The target is holo-[acyl-carrier-protein] synthase from Actinomycetota, the enzyme that attaches a phosphopantetheine arm to acyl carrier protein. The site is a patch of helices and adjoining loops, where charged and nonpolar side chains lie close together. The binder is an antibody Fv, with residues numbered sequentially along each chain. All structures and binding changes here come from computer prediction, with nothing measured at the bench.

Target sequence: MSSIIGIGIDVVAIDRFQESLDRTPGLLLRVFTPQEAQLKLSSLAARFAAKEALAKALNAKAAFNWQEAEVVSEESGKPSFKFTGEMALRLANHNVHLTLSHDAGIASAMVIVEAN

Starting antibody: VH: QVQLVESGGGVVRPGRSLRLSCAASGFTFSKYDMNWVRQAPGKGLEWVAYIYLTGQLIYYRDSVKGRFTISRDDSKNTLYLQMNSLRTEDTAVYYCARLYYKYLVLEGTILKFDVWGLGTTVTVSS VL: DIVMTQSPLSLSVTPGEPASISCRSSQSLVFLDGNNYLDWYLQKPGHSPQLLIYLASNRASGVPDRFSGSGSGTEYTLKISRVEAEDVGVYYCMQNVPLPQTFGQGTKLEIK

Modelled complex:
């Protein structure tokens, strides 16, 4: 029997996200892996929302490692997290579920974290 | 203790070059963005150049673009400013400054110039 | 570039009395996270600048609680509740979001 230990949701206004990238040196490189950074703006906004939703689900404060929680797409187009480093160790005994949506200039993400 | 110490300043004629160094100690230099800020005699502070912690992003104020080159050598914990084609308006005390950056999920981003060097004086006169 | 305008440019204060310095920006300094990216720095005579306040209102480590920052959007204030002799120097506000970072002209604080 698994148990849910956290739920997180986040929404990102895509136009405001573009402004953030333009105004903040190094934000793109700090938040996104090299593979993620190649994506179009709407996909980046969704991945930012996904990582924020994960941080909320984990109640993470200062120790969240953005680069270690890469959002990848399966062949089906389904998004999921690929964890490395300290995040992989932290979540080794957990199942992490992710869904993304785009509409009306908004990118959104929902994350559920379950204990195994 | 965290410290930044600049060197390489001097008196030169217009059109000449100088190379400033900023030696860092007491912290993991490779984890920080670095900046040069200058102050002309009797004047206020003026940002000059920025370099990202990996060296991938570099920005300059317009008046020094093409003449100045910021660089870093993380193996030596040292920041550099190569200043070519110096002009009298470049006369200033030059400070290196550490930019602290941290993202806090609930509180947003912290940005601050939390550590400044001692300064090195550059005088450009004929 | 964002223009930062300080007032007054010079301030003469009797020890123990309060001081107040204003800073206005030509554009809002509020970011998407709701923070105001405005710092205050003090440069004591003969020294390099030192950070006093970041994000408009947070004191840096080791800064006495007689220093406080406030404001939002385009208007910001640094207050010293009781000026001491060691507070002499030039105070600068700085915006810290878009490059180039830009500073106010400075406010020279002197003791009467």
């Amino acid at each position: 029997m698994s148990s849910i230990i956290g739920i997180g949701i986040d929404v990102v206004a895509i136009d405001r996200f573009q402004e953030s990238l333009d105004r903040t040196p190094g934000l793109l490189l700090r938040v996104f892996t090299p593979q993620e950074a190649q994506l179009k703006l709407s996909s980046l906004a969704a991945r930012f929302a996904a990582k924020e939703a994960l941080a909320k689900a984990l109640n993470a404060k200062a120790a969240f490692n953005w680069q270690e929680a890469e959002v990848v797409s399966e062949e089906s187009g389904k998004p999921s997290f690929k964890f490395t480093g300290e995040m992989a160790l932290r979540l080794a005994n957990h199942n992490v579920h992710l869904t993304l949506s785009h509409d009306a200039g908004i990118a959104s993400a929902m994350v559920i974290v379950e204990a195994n | 203790q965290v410290q930044l110490v600049e060197s390489g300043g001097g008196v030169v004629r217009p059109g000449r070059s100088l190379r400033l160094s900023c030696a860092a100690s007491g912290f993991t230099f490779s984890k920080y963005d670095m900046n040069w800020v200058r102050q002309a005699p009797g004047k206020g502070l003026e940002w000059v150049a920025y370099i990202y912690l990996t060296g991938q992003l570099i920005y300059y104020r317009d008046s020094v673009k093409g003449r100045f080159t910021i660089s870093r050598d993380d193996s030596k914990n040292t920041l550099y400013l190569q200043m070519n084609s110096l002009r009298t308006e470049d006369t200033a005390v030059y400070y290196c400054a550490r930019l602290y950056y941290k993202y806090l999920v609930l509180e947003g981003t912290i940005l601050k110039f939390d550590v400044w060097g001692l300064g090195t004086t550059v005088t450009v006169s004929s | 570039d964002i223009v930062m305008t300080q007032s007054p440019l010079s301030l003469s204060v009797t020890p123990g009395e309060p001081a107040s310095i204003s800073c206005r920006s030509s554009q809002s300094l509020v970011f998407l996270d709701g923070n105001n990216y405005l710092d205050w720095y003090l440069q004591k005579p003969g020294h390099s600048p030192q950070l006093l306040i970041y994000l408009a209102s947070n004191r840096a480590s080791g800064v006495p609680d007689r220093f406080s920052g406030s404001g939002s959007g385009t208007e910001y204030t640094l207050k010293i509740s009781r000026v001491e002799a060691e507070d002499v120097g030039v105070y600068y506000c700085m915006q810290n979001v878009p490059l180039p970072q830009t500073f106010g002209q400075g406010t020279k604080l002197e003791i009467k």

At the outset, heavy-chain Asp33 in CDR-H1 forms a salt bridge with target Arg30, and CDR-H2 covers target Pro25, Gly26, Leu29 and Arg30. CDR-H3 reaches across to target Glu52, Ala55 and Trp66, while the light chain meets target Arg16, Ser20, Arg23 and Pro25. Each mutant is built on the current lead and compared with it.

The first mutant has phenylalanine in place of heavy-chain Tyr101, in CDR-H3. So, this mutant versus the starting antibody: the mutant is predicted to bind tighter. Tyrosine rests against target Arg30, and phenylalanine keeps that contact while adding target Thr24 and Leu27. Nearby, heavy-chain Tyr103 picks up target Leu27, and heavy-chain Val105 picks up target Phe64. Removing the hydroxyl probably lets the ring settle against a fairly nonpolar surface. This mutant becomes the current lead.

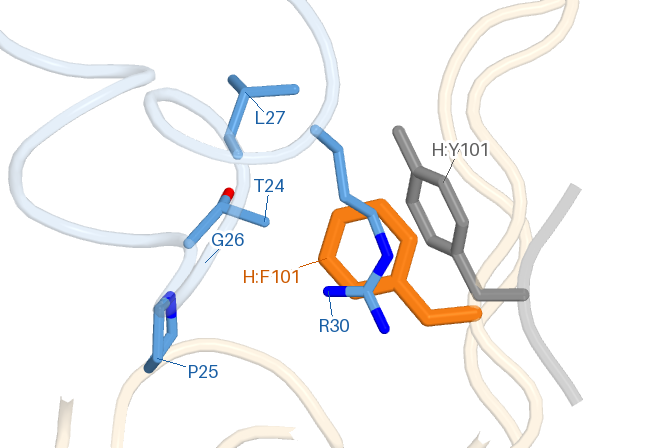
Phenylalanine (orange) in place of heavy-chain Tyr101 (gray), with target residues including Thr24, Leu27 and Arg30 in blue. The close-ups each come from a single predicted structure, whose polar contacts are dashed; a bond that most other predictions lack is treated as absent in the text.

Next comes leucine in place of heavy-chain Tyr103, in the same loop. As long as this mutation is included, the antibody is expected to outbind the current lead. Tyrosine lies against target Leu27, Phe48 and Trp66. Leucine gives up Phe48 but holds the other two, and heavy-chain Val105 and Leu106 gain contact with target Glu52. A smaller hydrophobic side chain may allow the neighboring stretch of loop to sit closer. The leucine is carried forward.

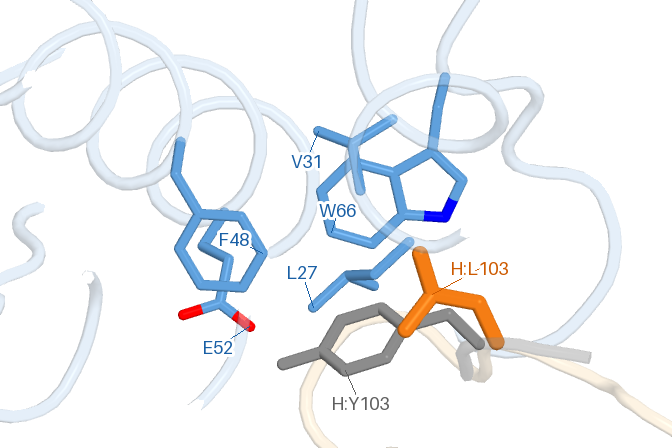
Leucine in place of heavy-chain Tyr103, beside target Leu27, Phe48, Glu52 and Trp66.

Now take two CDR-H3 mutations together, tryptophan in place of heavy-chain Leu103 and isoleucine in place of heavy-chain Leu106. With both present, modelled engagement of the target is far worse than for the current lead. Tryptophan actually adds contacts, reaching target Phe48 and hydrogen bonding to target Glu52. However, where Leu106 lies across target Glu52, Ala55 and Lys56, isoleucine only grazes target Ala60. Contacts with target Arg23, Thr24 and Phe64 are lost elsewhere. The bulky ring or the differently branched isoleucine could be displacing the loop, and we cannot tell which. Neither is kept.

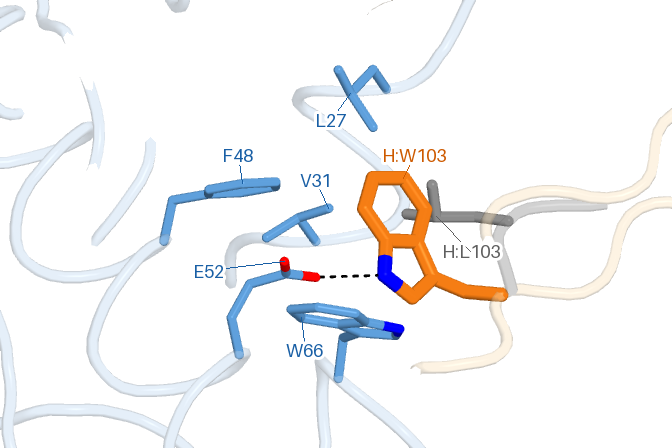
Tryptophan in place of heavy-chain Leu103, with target Leu27, Phe48, Glu52 and Trp66.

In CDR-H1, arginine in place of heavy-chain Asp33 is a large predicted loss for binding. Aspartate pairs with target Arg30, whereas the mutant cannot be placed reliably on the target, so its contacts are unknown. The likely explanation is that the mutation removes a salt bridge and brings two positive charges together. Aspartate stays.

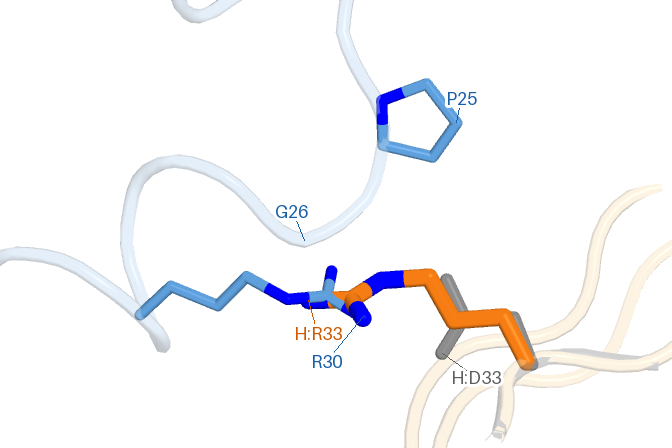
Arginine in place of heavy-chain Asp33, overlaid on the earlier design's pose near target Pro25, Gly26 and Arg30.

The next mutant combines proline in place of heavy-chain Val105 with two CDR-L1 mutations, phenylalanine in place of light-chain Leu32 and tyrosine in place of light-chain Asp33. I'd call this combination a predicted winner for binding the target. Proline retains valine's contacts with target Ala55, Phe64 and Trp66, and trades Glu52 for Lys61. At light-chain position 32, contact shifts from target Arg16 and Phe17 to Ser20, Leu27 and Phe48. The light-chain aspartate has no consistent partner, but its replacement hydrogen bonds to target Glu52.

A stiffer loop, a broader nonpolar face and a hydrogen-bond donor near a carboxylate are all plausible benefits, though their effects cannot be separated. All three mutations enter the current lead.

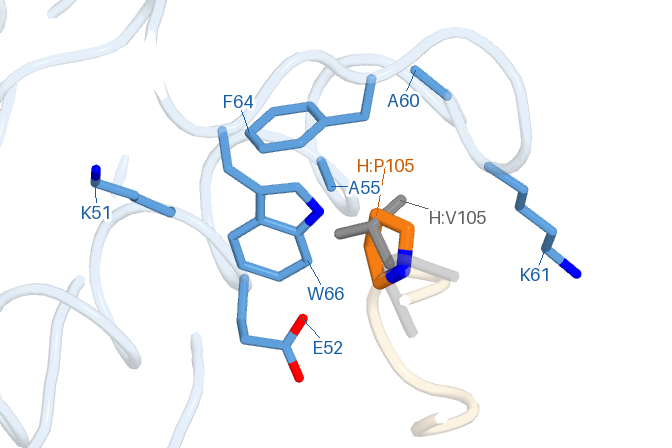
Proline in place of heavy-chain Val105, among target Ala55, Lys61, Phe64 and Trp66.

Consider leucine in place of heavy-chain Tyr52, in CDR-H2, together with lysine in place of heavy-chain Pro105. Modelling this pair suggests much poorer binding. In the current lead, the tyrosine covers target Gly26, Leu29 and Arg30, and the proline occupies the largely nonpolar patch beside target Lys61. No dependable arrangement emerges for the mutant. Losing the flat ring may matter, as may putting a positive charge in that patch. Both mutations are set aside.

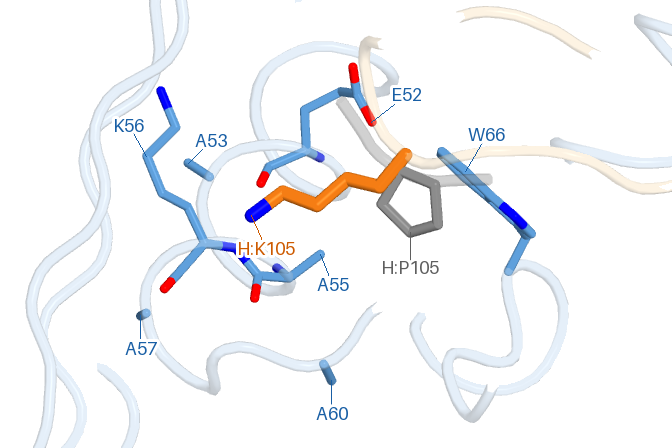
Lysine in place of heavy-chain Pro105, overlaid on the earlier design's pose near target Glu52, Ala55, Lys56 and Trp66.

Another pair puts proline in place of heavy-chain Thr109, in CDR-H3, and glutamine in place of light-chain Pro98, in CDR-L3. Set against the current lead, this mutant is computed to bind tighter. Heavy-chain position 109 only brushes the target with either residue. Glutamine keeps the light-chain proline's contact with target Arg23 and adds a hydrogen bond, a natural pairing for an amide and an arginine. Heavy-chain Tyr59, Leu106 and Glu107 gain contact with target Pro25, Ala55 and Lys61 respectively, while light-chain Phe32 loses target Phe48. The hydrogen bond is a tempting explanation, but altered loop shape could also contribute. Both mutations are carried forward.

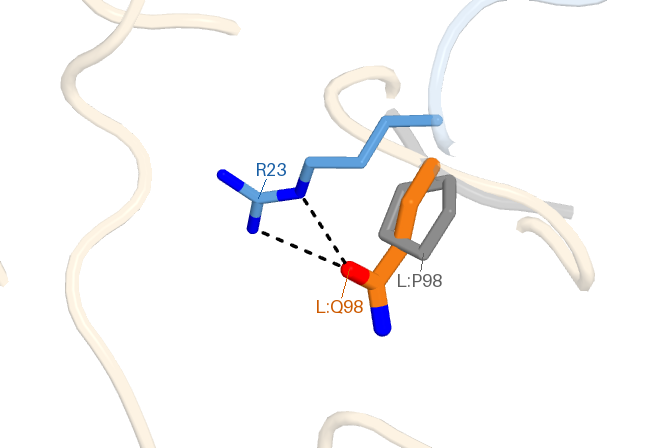
Glutamine in place of light-chain Pro98, next to target Arg23.

Back in CDR-H3, put tyrosine in place of heavy-chain Pro105. As long as it is there, the antibody is expected to underperform the current lead. Tyrosine still meets target Ala55, Phe64 and Trp66, but touches Lys51 instead of Lys61, and heavy-chain Glu107 no longer rests against target Lys61. Proline's compact, constrained ring may position the loop in a way a large aromatic cannot. The current lead is unchanged.

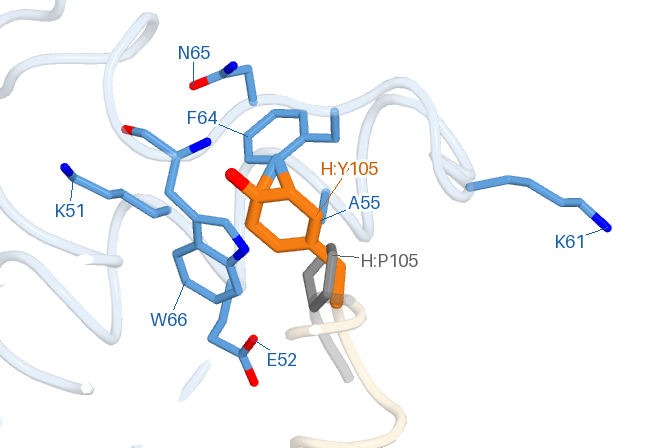
Tyrosine in place of heavy-chain Pro105, with target Lys51, Ala55, Lys61, Phe64 and Trp66.

With methionine in place of heavy-chain Pro105, the target is predicted to be engaged less well than by the current lead. Methionine also keeps target Ala55, Phe64 and Trp66, exchanging Lys61 for Lys51 and Glu52. Its neighbors pay a price: heavy-chain Leu103 and Leu106 lose backbone hydrogen bonds to target Trp66 and Glu52, and heavy-chain Glu107 loses its salt bridge to target Lys61. This again suggests that proline organizes the loop, and it is retained.

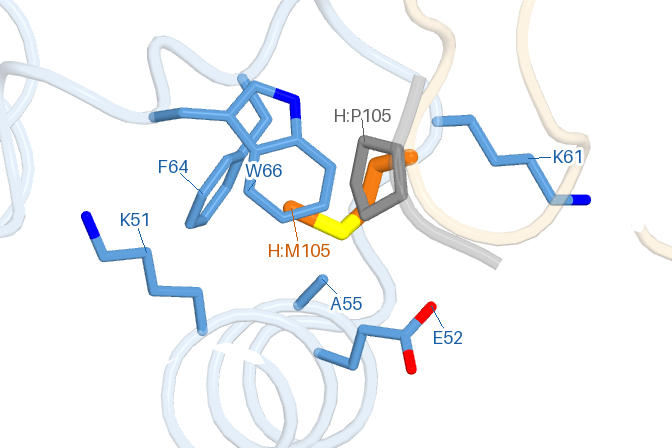
Methionine in place of heavy-chain Pro105, with target Lys51, Glu52, Ala55, Phe64 and Trp66.

In CDR-H2, phenylalanine in place of heavy-chain Tyr52 is roughly binding-neutral in the prediction. Both rings lie against target Gly26, Leu29 and Arg30, so the hydroxyl appears to contribute little. The current lead keeps tyrosine.

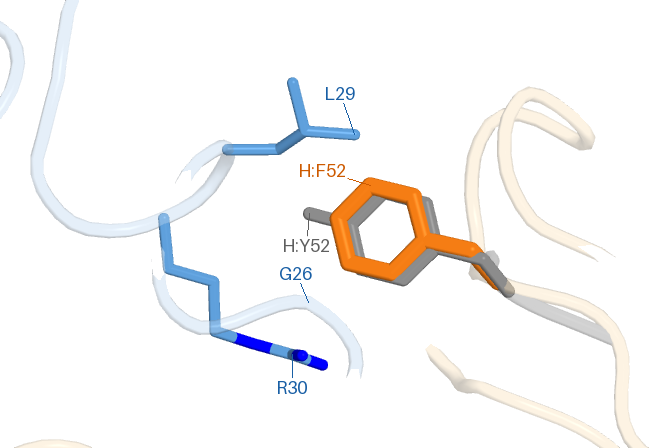
Phenylalanine in place of heavy-chain Tyr52, beside target Gly26, Leu29 and Arg30.

One residue along, we have glutamate in place of heavy-chain Leu53. I'd call this about neutral for predicted binding. Leucine hardly reaches target Arg30, while glutamate forms a salt bridge with it. Perhaps the cost of drawing a charge out of water cancels the attraction, especially as that arginine already has a partner in heavy-chain Asp33. The mutation is not adopted.

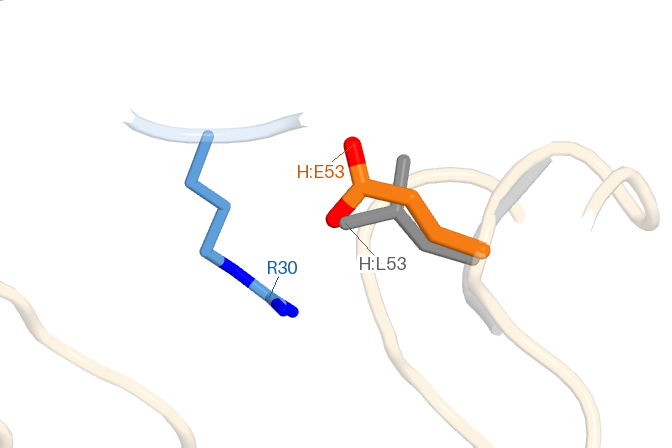
Glutamate in place of heavy-chain Leu53, near target Arg30.

Now combine three heavy-chain mutations: tryptophan in place of Asp33, glutamine in place of Tyr52 and tyrosine in place of Leu57. Modelling them suggests far poorer binding to the target. The original residues supply the salt bridge to target Arg30, the ring over target Gly26 and Leu29, and a contact with target Pro25. The mutant's placement is too uncertain to read contacts from. Loss of the salt bridge fits the earlier arginine result, but any of the three could contribute. None is kept.

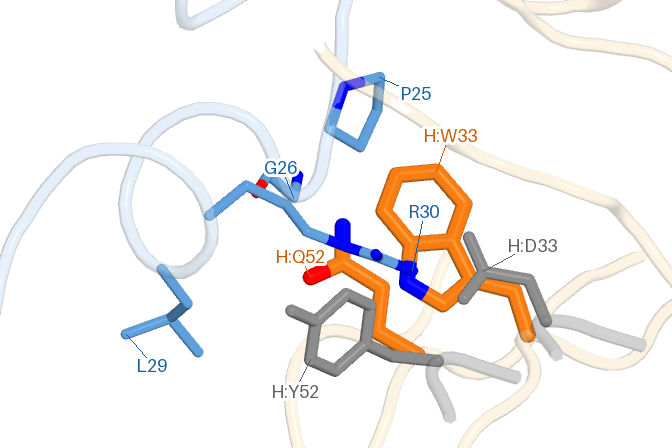
Glutamine in place of heavy-chain Tyr52 and tryptophan in place of heavy-chain Asp33, with target Pro25, Gly26, Leu29 and Arg30.

A different heavy-chain trio has isoleucine in place of Asp33, glutamine in place of Leu57 and lysine in place of Leu106. So, mutant versus current lead: the mutant is predicted to bind much more weakly. Again there is no trustworthy structure to inspect. The acidic partner of target Arg30 is gone, and polar side chains replace the leucines that lie against target Pro25 and against target Glu52, Ala55 and Lys56. Heavy-chain Asp33 is a recurring suspect, though it is not isolated here. The current lead stands.

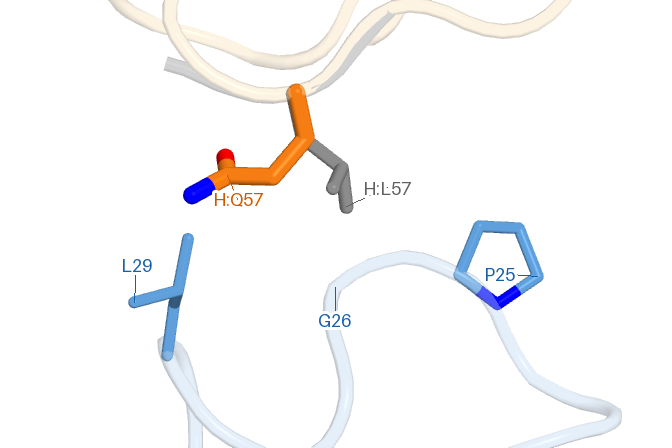
Glutamine in place of heavy-chain Leu57, overlaid on the earlier design's pose near target Pro25, Gly26 and Leu29.

Next is phenylalanine in place of heavy-chain Leu106. With this mutation included, the antibody is expected to track the current lead closely. The backbone hydrogen bond to target Glu52 survives, as does packing against target Glu52 and Lys56, and the ring trades target Ala55 for Asp10. There seems to be room for a larger hydrophobic group but no reward for it. Leucine stays.

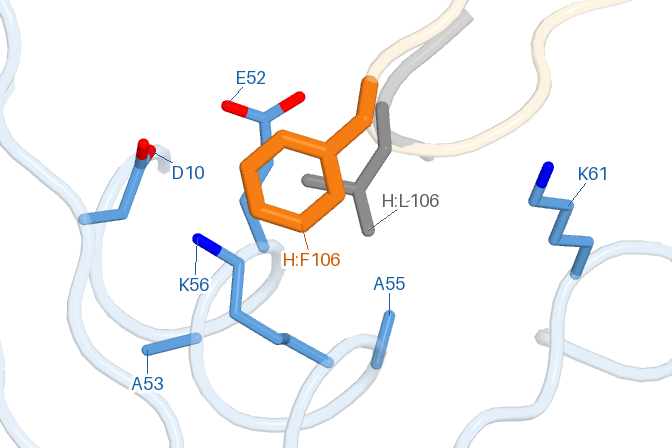
Phenylalanine in place of heavy-chain Leu106, among target Asp10, Glu52, Ala55 and Lys56.

With threonine in place of heavy-chain Glu107, the modelled antibody engages the target about as well as the current lead does. Glutamate forms a salt bridge with target Lys61. Threonine finds no lasting contact, and heavy-chain Pro105 also loses touch with that lysine. These contacts therefore look dispensable, so their loss alone probably does not explain the results at heavy-chain position 105. Glutamate is retained.

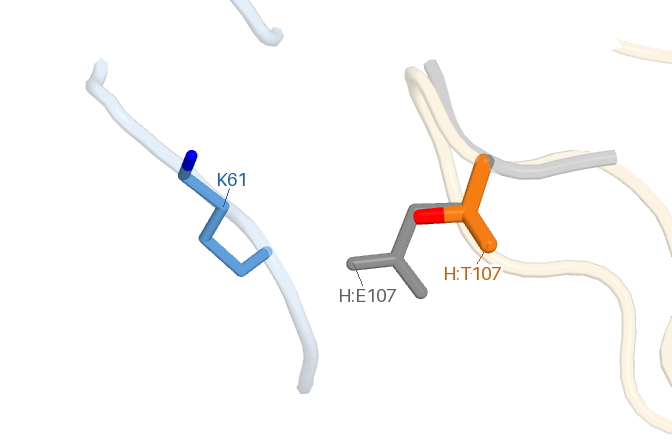
Threonine in place of heavy-chain Glu107, near target Lys61.

In CDR-H2, aspartate in place of heavy-chain Leu53 is a large computed loss for binding. Both residues merely skim target Arg30, and heavy-chain Leu57 shifts from target Pro25 to Leu29. These small changes do not explain so large an effect. Since glutamate is tolerated, charge alone is an unlikely cause, although the shorter aspartate may bear the cost of a charge without reaching a partner. The mutation is dropped.

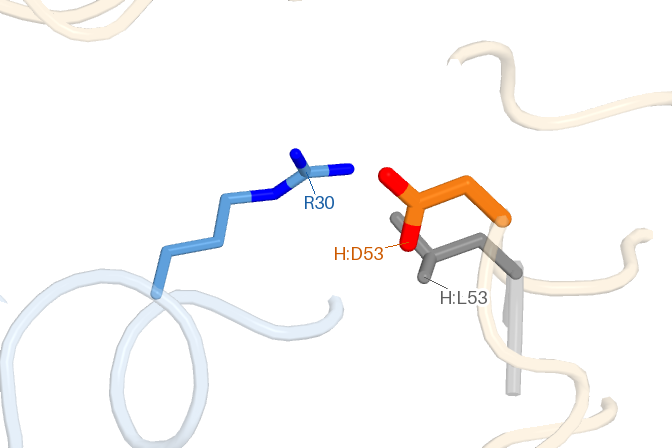
Aspartate in place of heavy-chain Leu53, near target Arg30.

The best design overall carries heavy-chain Phe101, Leu103, Pro105 and Pro109 with light-chain Phe32, Tyr33 and Gln98. It is predicted to bind far better than the starting antibody, and its interface is modelled with confidence.

Its sequence: VH: QVQLVESGGGVVRPGRSLRLSCAASGFTFSKYDMNWVRQAPGKGLEWVAYIYLTGQLIYYRDSVKGRFTISRDDSKNTLYLQMNSLRTEDTAVYYCARLYFKLLPLEGPILKFDVWGLGTTVTVSS VL: DIVMTQSPLSLSVTPGEPASISCRSSQSLVFFYGNNYLDWYLQKPGHSPQLLIYLASNRASGVPDRFSGSGSGTEYTLKISRVEAEDVGVYYCMQNVQLPQTFGQGTKLEIK

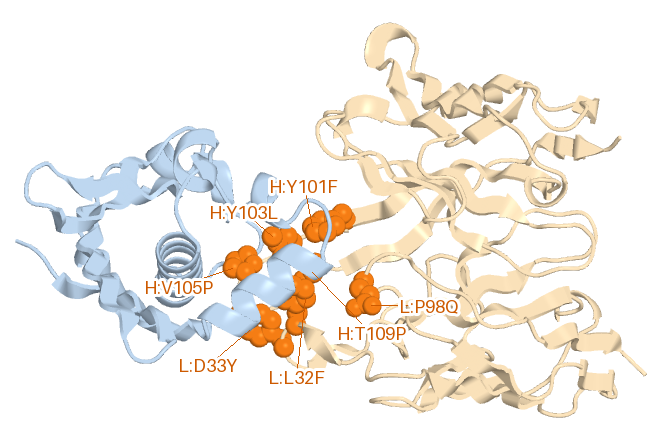
The whole final complex, with the target in pale blue, the antibody in pale orange and side chains that differ from the start as orange spheres.

What does this target want from a binder? Around target Arg30, the predictions favor aspartate at heavy-chain position 33, phenylalanine at 101 and either tyrosine or phenylalanine at 52. Across target Leu27, Ala55, Phe64 and Trp66, they favor compact nonpolar residues, namely leucine at heavy-chain 103 and proline at 105, with leucine or phenylalanine alongside at 106. On the light chain they favor phenylalanine at 32 and hydrogen-bonding partners for target Glu52 and Arg23 at 33 and 98. That evidence, like the case for heavy-chain Pro109, comes only from combined mutations.

The predictions argue against reversing the charge at heavy-chain 33, putting a large or flexible side chain at 105, placing aspartate at 53, or pairing tryptophan at 103 with isoleucine at 106. Extra salt bridges from heavy-chain 53 or 107 bring little predicted benefit.